Target, a TIGR04076 family protein or one domain of it: MANEILAVEAKVLSQKGSCALGHKVGDVVKFTEYGVEGQICIHALYSMLPAVFAMLFDAHFPWLDNPDVKTHACPDAHNPVVFEISRIRKA

Starting nanobody: EVQLVESGGGLVQTGGSLRLSCTASGSISDLFHMGWYRQVPGTQYELVAGILDDGRTNYEDSVKGRFTISRDNAKNTLYLQMNSLKPEDTGMYYCAGAREGSDRLSWGQGTQVTVSS

A model of the two together, with the target as the first chain:
């Protein structure tokens, strides 16, 4: 039985080329029902929000082996920042 | 589709070492990201160590200097060398990987690591 979902986090896994916002591998953005903590490029944010929202409310995407962790590339076709999006659960 | 199988877990004393292996049914050279995740049941999955297709690695702070991730594309195998093990390293360890452009991680079945005091 999985513990309560407290948040969803997006962590930068890779960054190729220059990012205008300056995203670095290891940077974390945290999402809760109260808002967003941290800075994130608006295009990356827009593209990931449907998944983040669903994951905050316990969605199970049928194509994922593990519904608690997925990857997400921002929509820059040439220099994408790739994020790990994961559920954070009560200890 | 890549199938991943972990091995090398077990019971070890504090201060000991283990080497985890993750063997793939297909080529791992296509995997942009591979990593070792650990979980204590019920809690979140934690990326302990990751390695990208260009060789860059990243480590969770609590394991830096003690754990080393590596990949051998010729053998389709990902490794985690775990040294100076502590009781807090106890958990189920999973190998996972993703292809570039995919939002899907493929996961292994997991291998248990238990570190006794």
């Amino acid at each position: 039985m999985a513990n309560e979902i407290l948040a969803v986090e997006a962590k930068v896994l890779s960054q190729k080329g220059s990012c205008a916002l300056g995203h670095k591998v290891g940077d974390v953005v945290k999402f809760t029902e109260y808002g967003v903590e941290g800075q994130i490029c608006i295009h990356a944010l827009y593209s990931m929000l449907p998944a983040v929202f669903a994951m905050l409310f316990d969605a199970h995407f049928p194509w994922l082996d593990n519904p608690d962790v997925k990857t997400h590339a921002c929509p820059d076709a040439h220099n994408p920042v790739v994020f790990e999006i994961s559920r954070i659960r009560k200890a | 589709e890549v199938q991943l199988v972990e091995s090398g877990g077990g019971l070890v004393q504090t201060g000991g070492s283990l080497r985890l292996s993750c063997t793939a049914s297909g080529s791992i050279s296509d995997l942009f990201h591979m990593g070792w995740y650990r979980q204590v049941p019920g809690t979140q999955y934690e990326l302990v160590a990751g390695i990208l297709d260009d060789g860059r690695t990243n480590y969770e702070d609590s394991v830096k200097g003690r754990f080393t991730i590596s990949r051998d594309n010729a053998k389709n195998t990902l490794y985690l060398q775990m040294n100076s093990l502590k009781p807090e390293d106890t958990g189920m360890y999973y190998c996972a990987g993703a292809r570039e452009g995919s939002d899907r991680l493929s996961w292994g079945q997991g291998t248990q690591v238990t570190v006794s005091s």

The site spanned target strands carrying L13, S14, V69, K70, T71, V82 and E84, plus nearby loops. The binder's CDR1 and CDR2 met L13, S14 and V82, CDR3 ran along the stretch from W63 to T71, and framework residues reached V69, E84 and I88. Numbering is sequential along each chain and follows no antibody scheme. All structures and outcomes here were computed, and none was tested experimentally.

The H33D/E100I/S102T/R104L variant's predicted engagement with the target faded sharply. In the starting binder, H33 had rested on target L13, E100 had formed a salt bridge with K16, S102 had made a backbone hydrogen bond to T71, and R104 had leaned on W63. The variant could not be placed reliably, so no single substitution could be blamed.

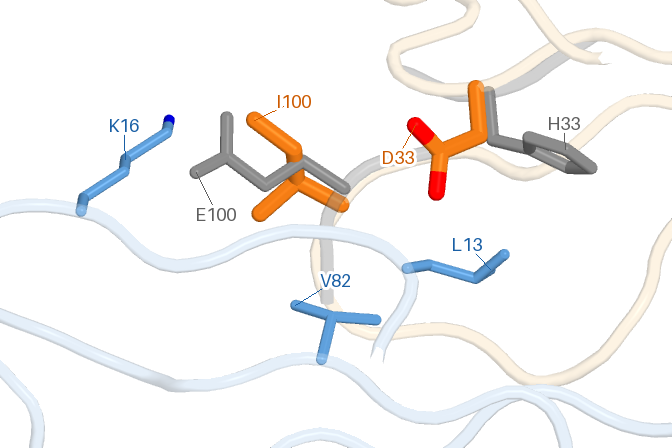
H33D and E100I near target L13, K16 and V82, overlaid on the earlier pose, with old side chains gray, new ones orange and target residues blue. These views use one predicted model apiece and draw its polar contacts as dashes; the discussion ignores those that don't recur across predictions.

F32I/A98G/S102T/S106G modified the binder next, and its predicted affinity fell steeply. F32 had covered target V82, while A98 and S106 had only grazed T71 and D65. No dependable pose emerged. Losing the ring or loosening CDR3 with glycines may have contributed, as may S102T, shared with the previous step.

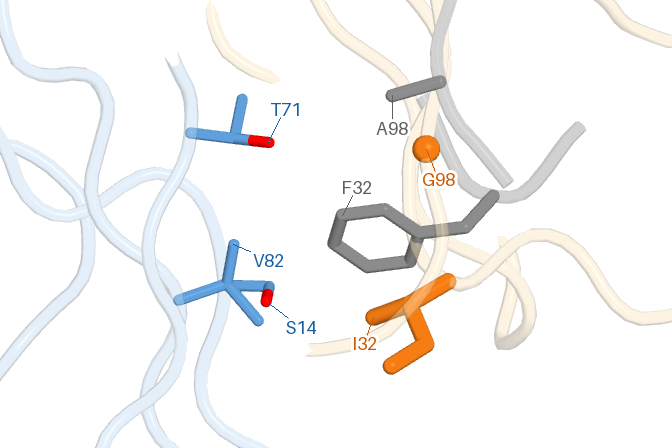
F32I and A98G near target S14, T71 and V82.

N58M/S106D against the starting design: predicted stronger. In CDR2, N58 had made no lasting contact, whereas methionine reached target L13 and V25, a plausible gain in hydrophobic burial. Position 106 still only brushed D65, and binder Y37 lost contact with V69. This became the working design.

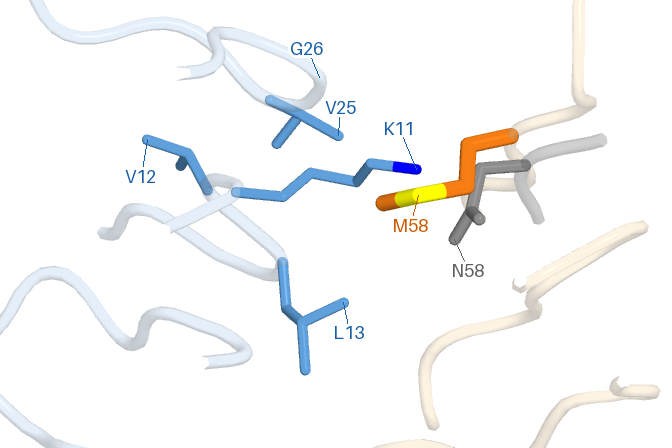
N58M near target K11, L13 and V25.

R56K/S102R/L105A was flagged in the prediction as far looser than the working design. R56 had hydrogen-bonded to the backbone of target Q15, S102 had bonded to T71, and L105 had lain against V69 and T71. Alanine would fill less of that surface and arginine might crowd it, but the pose was too uncertain to tell.

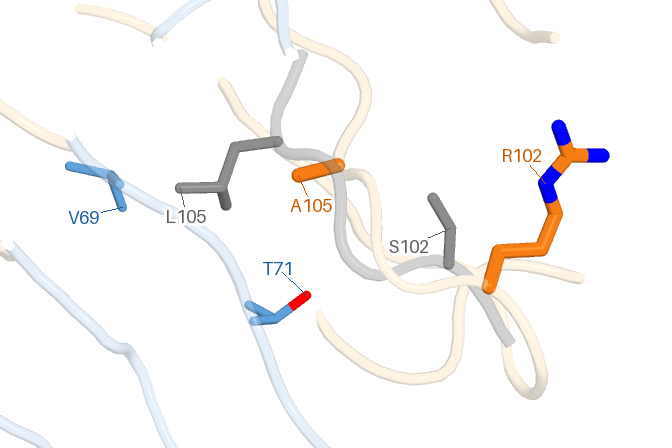
L105A and S102R near target V69 and T71.

The F32N/R104V variant looked, in the prediction, like a much worse binder than the working design. F32 had sat on target V82 and R104 on L64. Both replacements were shorter and perhaps fell short of these hydrophobic partners, though no reliable pose showed it.

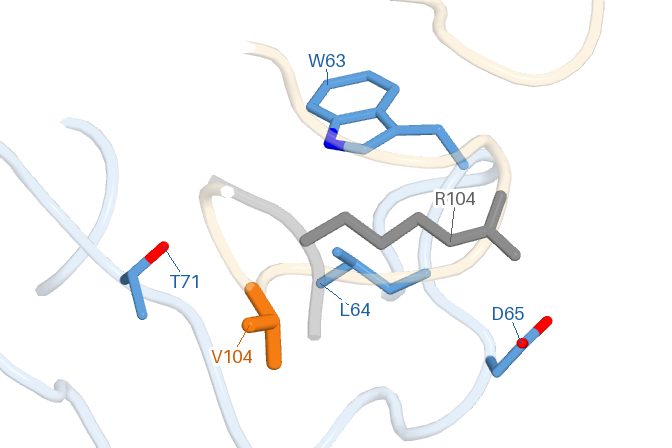
R104V near target W63, L64, D65 and T71.

The predicted effect of H33W/D53N/R56E/A98V was stronger binding. Tryptophan kept the contact with target L13, and valine settled against T71, which alanine had only skimmed. N53 came just within reach of K16, while E56 gave up the Q15 hydrogen bond and grazed V25. Binder Y37 regained V69, and M58 added K11. Fuller packing may explain the gain, and all four substitutions entered the working design.

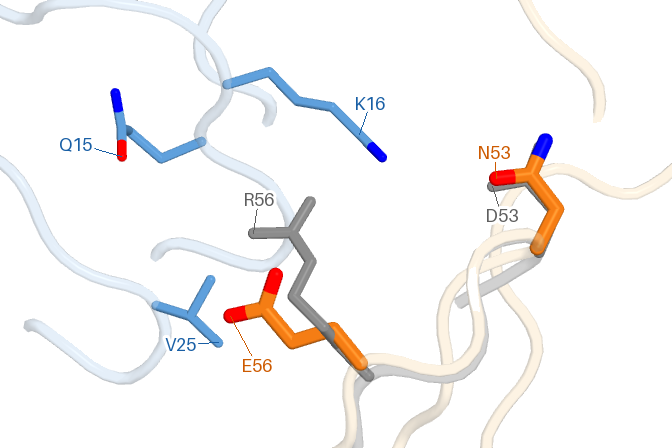
R56E and D53N near target Q15, K16 and V25.

The W33F/N53D/M58N variant's modelled engagement with the target intensified. Phenylalanine still covered target L13, and the restored D53 now formed a salt bridge with K16, pairing opposite charges. N58 kept V25 but released K11 and L13, so methionine's reach was dispensable here. Elsewhere, binder R104 gained W63, W107 regained its packing and backbone hydrogen bond with D65, and L105 left K70. The set was carried forward, with the credit undivided.

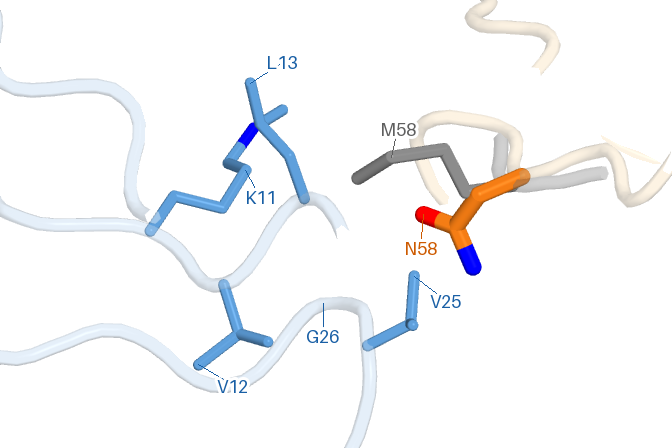
M58N near target K11, L13 and V25.

With F33H/R104K/D106S, the binder's predicted affinity fell. Histidine still met target L13, and S106 lost the faint touch on D65. K104 kept L64 and gained a salt bridge with D65 but left W63, while binder W107 lost its hold on D65 and L105 returned to K70. The new charge pair apparently did not repay the losses.

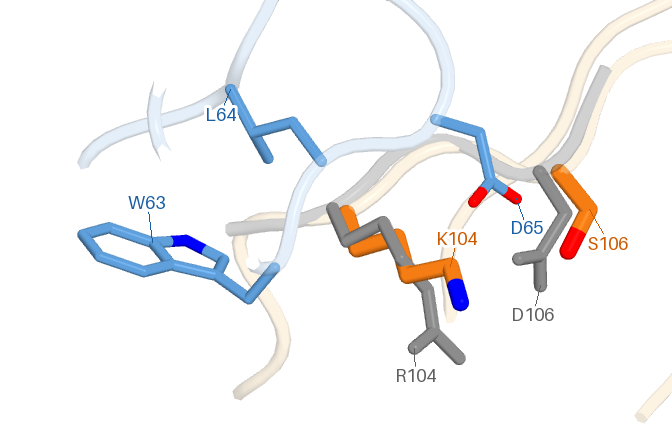
R104K and D106S near target W63, L64 and D65.

F32W/D103I/R104W against the working design: predicted far weaker. F32 had touched target S14 and V82, and R104 had spanned W63 and L64. D103 had nestled against W63 and K70, hydrogen-bonding to the first, forming a salt bridge with the second, and pairing backbones with T71. Isoleucine cannot supply those polar side-chain interactions, one possible reason the variant found no convincing pose.

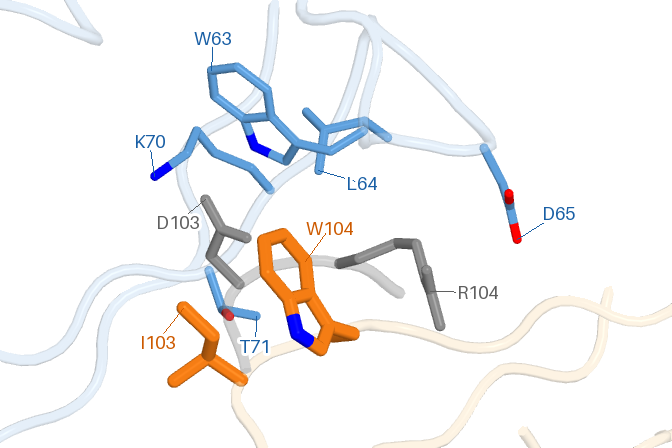
D103I and R104W near target W63, L64, D65, K70 and T71.

F33L/L52M/N58K was computed to be much looser than the working design. These binder positions had met target L13, S14 and V25, respectively. Leucine removed a flat ring, and lysine put positive charge near target K11, but without a trustworthy pose either explanation remained a guess.

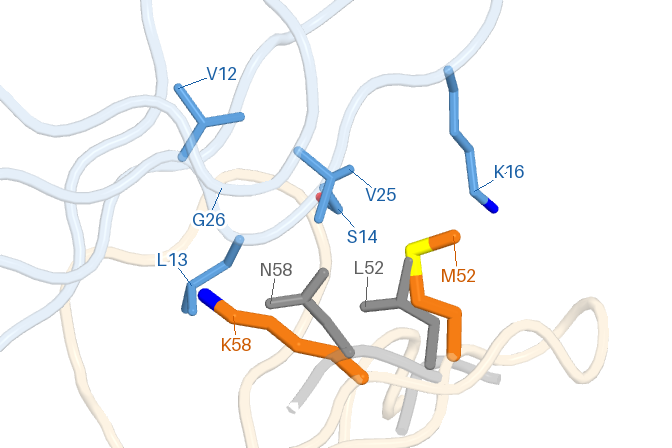
L52M and N58K near target L13, S14, K16 and V25.

The S102N/R104H variant was modelled as a worse binder than the working design. N102 kept the backbone bond to target T71, and H104 still lay against W63 and L64, so their own contacts did not explain the drop. As in the step containing R104K, binder W107 lost D65 and L105 gained K70, suggesting that arginine helped position this segment.

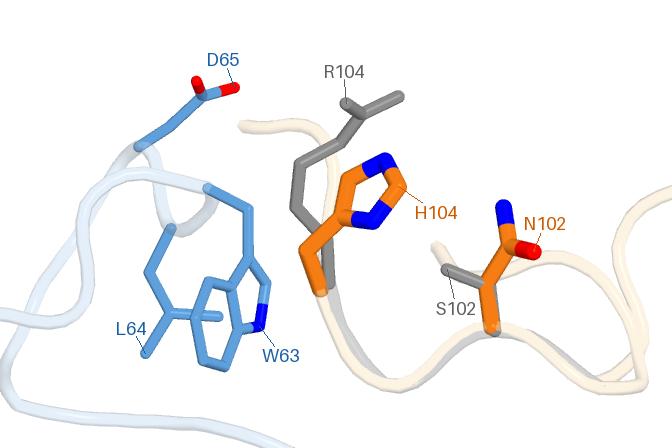
R104H and S102N near target W63, L64 and D65.

The expected effect of F32M/F33M/D53Y/D54S was much weaker binding. It removed the CDR1 rings that had covered target S14, V82 and L13, along with D53's salt bridge to K16 and the neighboring acid D54, which had grazed that lysine. The variant's placement was unresolved.

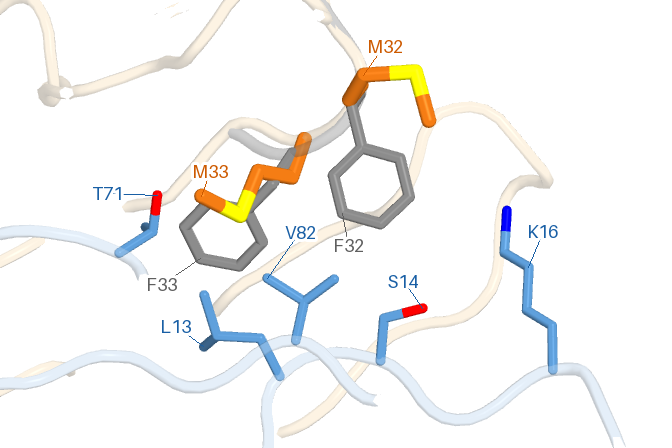
F32M and F33M, overlaid on the earlier pose, near target L13, S14, K16 and V82.

The F32M/E56Y variant's predicted engagement with the target remained about steady. Methionine kept target V82 but lost S14, tyrosine lay more fully against V25 than glutamate had, and binder L47 left E84. Gains and losses may have cancelled, so F32M alone seemed unlikely to explain the previous step's collapse. The working design was unchanged.

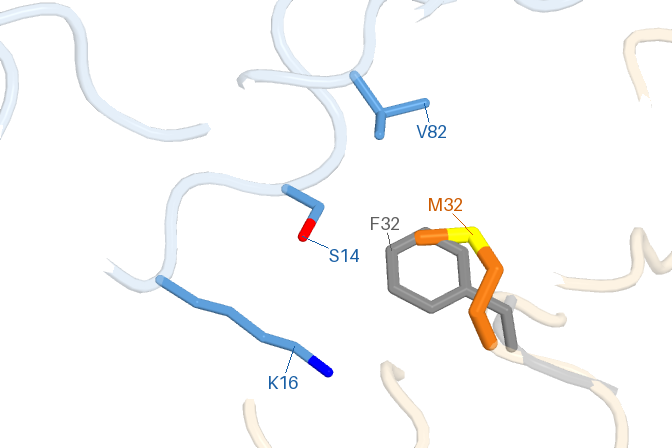
F32M near target S14, K16 and V82.

Under F32T/D53E/D103F, predicted affinity dropped heavily. Threonine offered less surface for target V82, glutamate lengthened the acid that had paired with K16, and phenylalanine removed the charge facing K70. No credible pose separated these effects.

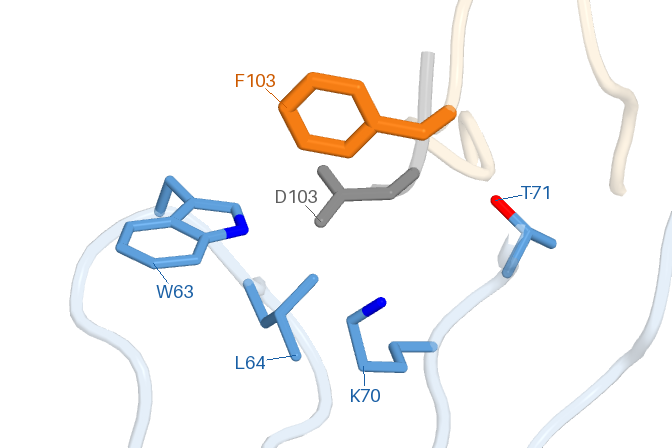
D103F near target W63, L64, K70 and T71.

D103S/L105A against the working design: predicted far weaker, with no reliable pose. Serine could not replace the salt bridge to target K70, and alanine offered little to V69. With only these two positions altered, at least one of the original side chains appeared important.

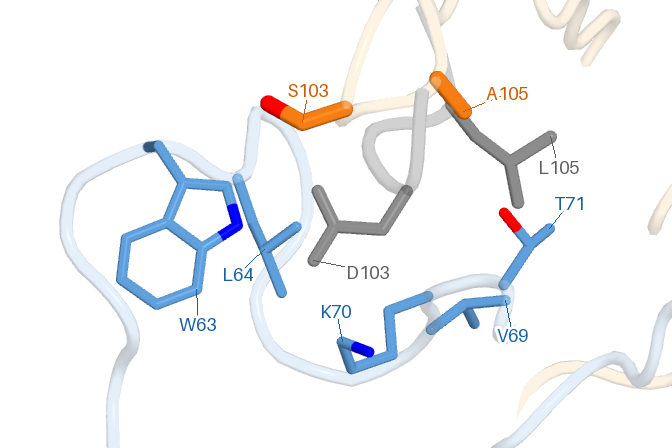
D103S and L105A, overlaid on the earlier pose, near target W63, L64, V69, K70 and T71.

F33Y/N58F registered in the prediction as far looser than the working design. F33 had rested on target L13 and N58 on V25, and the variant could not be positioned with confidence. An added hydroxyl or a rigid ring may have fitted poorly. Bulk alone was a doubtful cause, since W33 and M58 had been accommodated.

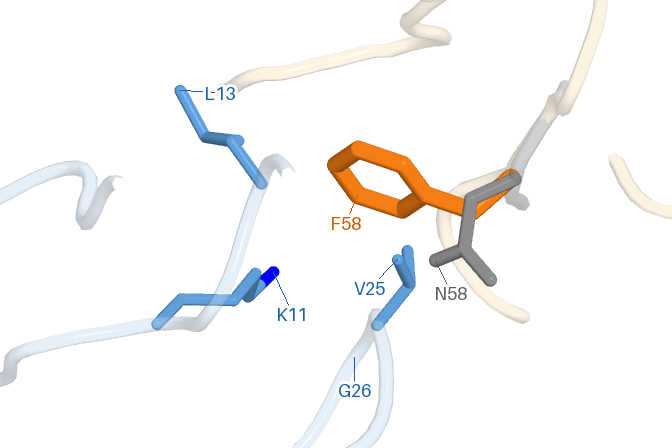
N58F near target K11, L13, V25 and G26.

The best design overall came from the W33F/N53D/M58N step and differed from the start by H33F/R56E/A98V/S106D. It was predicted to bind far better than the start, with a confidently modelled interface.

Final sequence: EVQLVESGGGLVQTGGSLRLSCTASGSISDLFFMGWYRQVPGTQYELVAGILDDGETNYEDSVKGRFTISRDNAKNTLYLQMNSLKPEDTGMYYCAGVREGSDRLDWGQGTQVTVSS

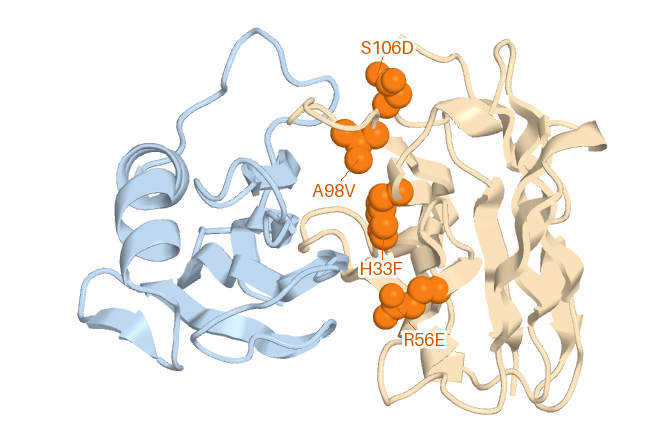
The final complex, with the target pale blue, the binder pale orange and side chains that differ from the start as orange spheres.

The predictions favored a binder with an acidic D103 against target K70 and W63, an arginine at 104 across W63 and L64, and a hydrophobic L105 on V69. Binder S102 contributed a backbone bond to T71, which asparagine also preserved. Framework Y37, Q44, Y45 and W107 extended the interface over E84, I88, N66 and D65, but were never varied.

In CDR1 and CDR2, they favored phenylalanine at 33 over target L13, a sizeable hydrophobic residue at 32 over V82 (phenylalanine, or methionine alongside Y56), leucine at 52 by S14, and aspartate at 53 facing K16. Position 56 accepted varied chemistry, and 58 accommodated asparagine or methionine beside V25.

They disfavored removing the acid at 103, shrinking L105, replacing R104, putting small or polar residues at 32, and combinations that pulled W107 away from D65. Every substitution was tested in company, so these preferences remain inferences from combinations.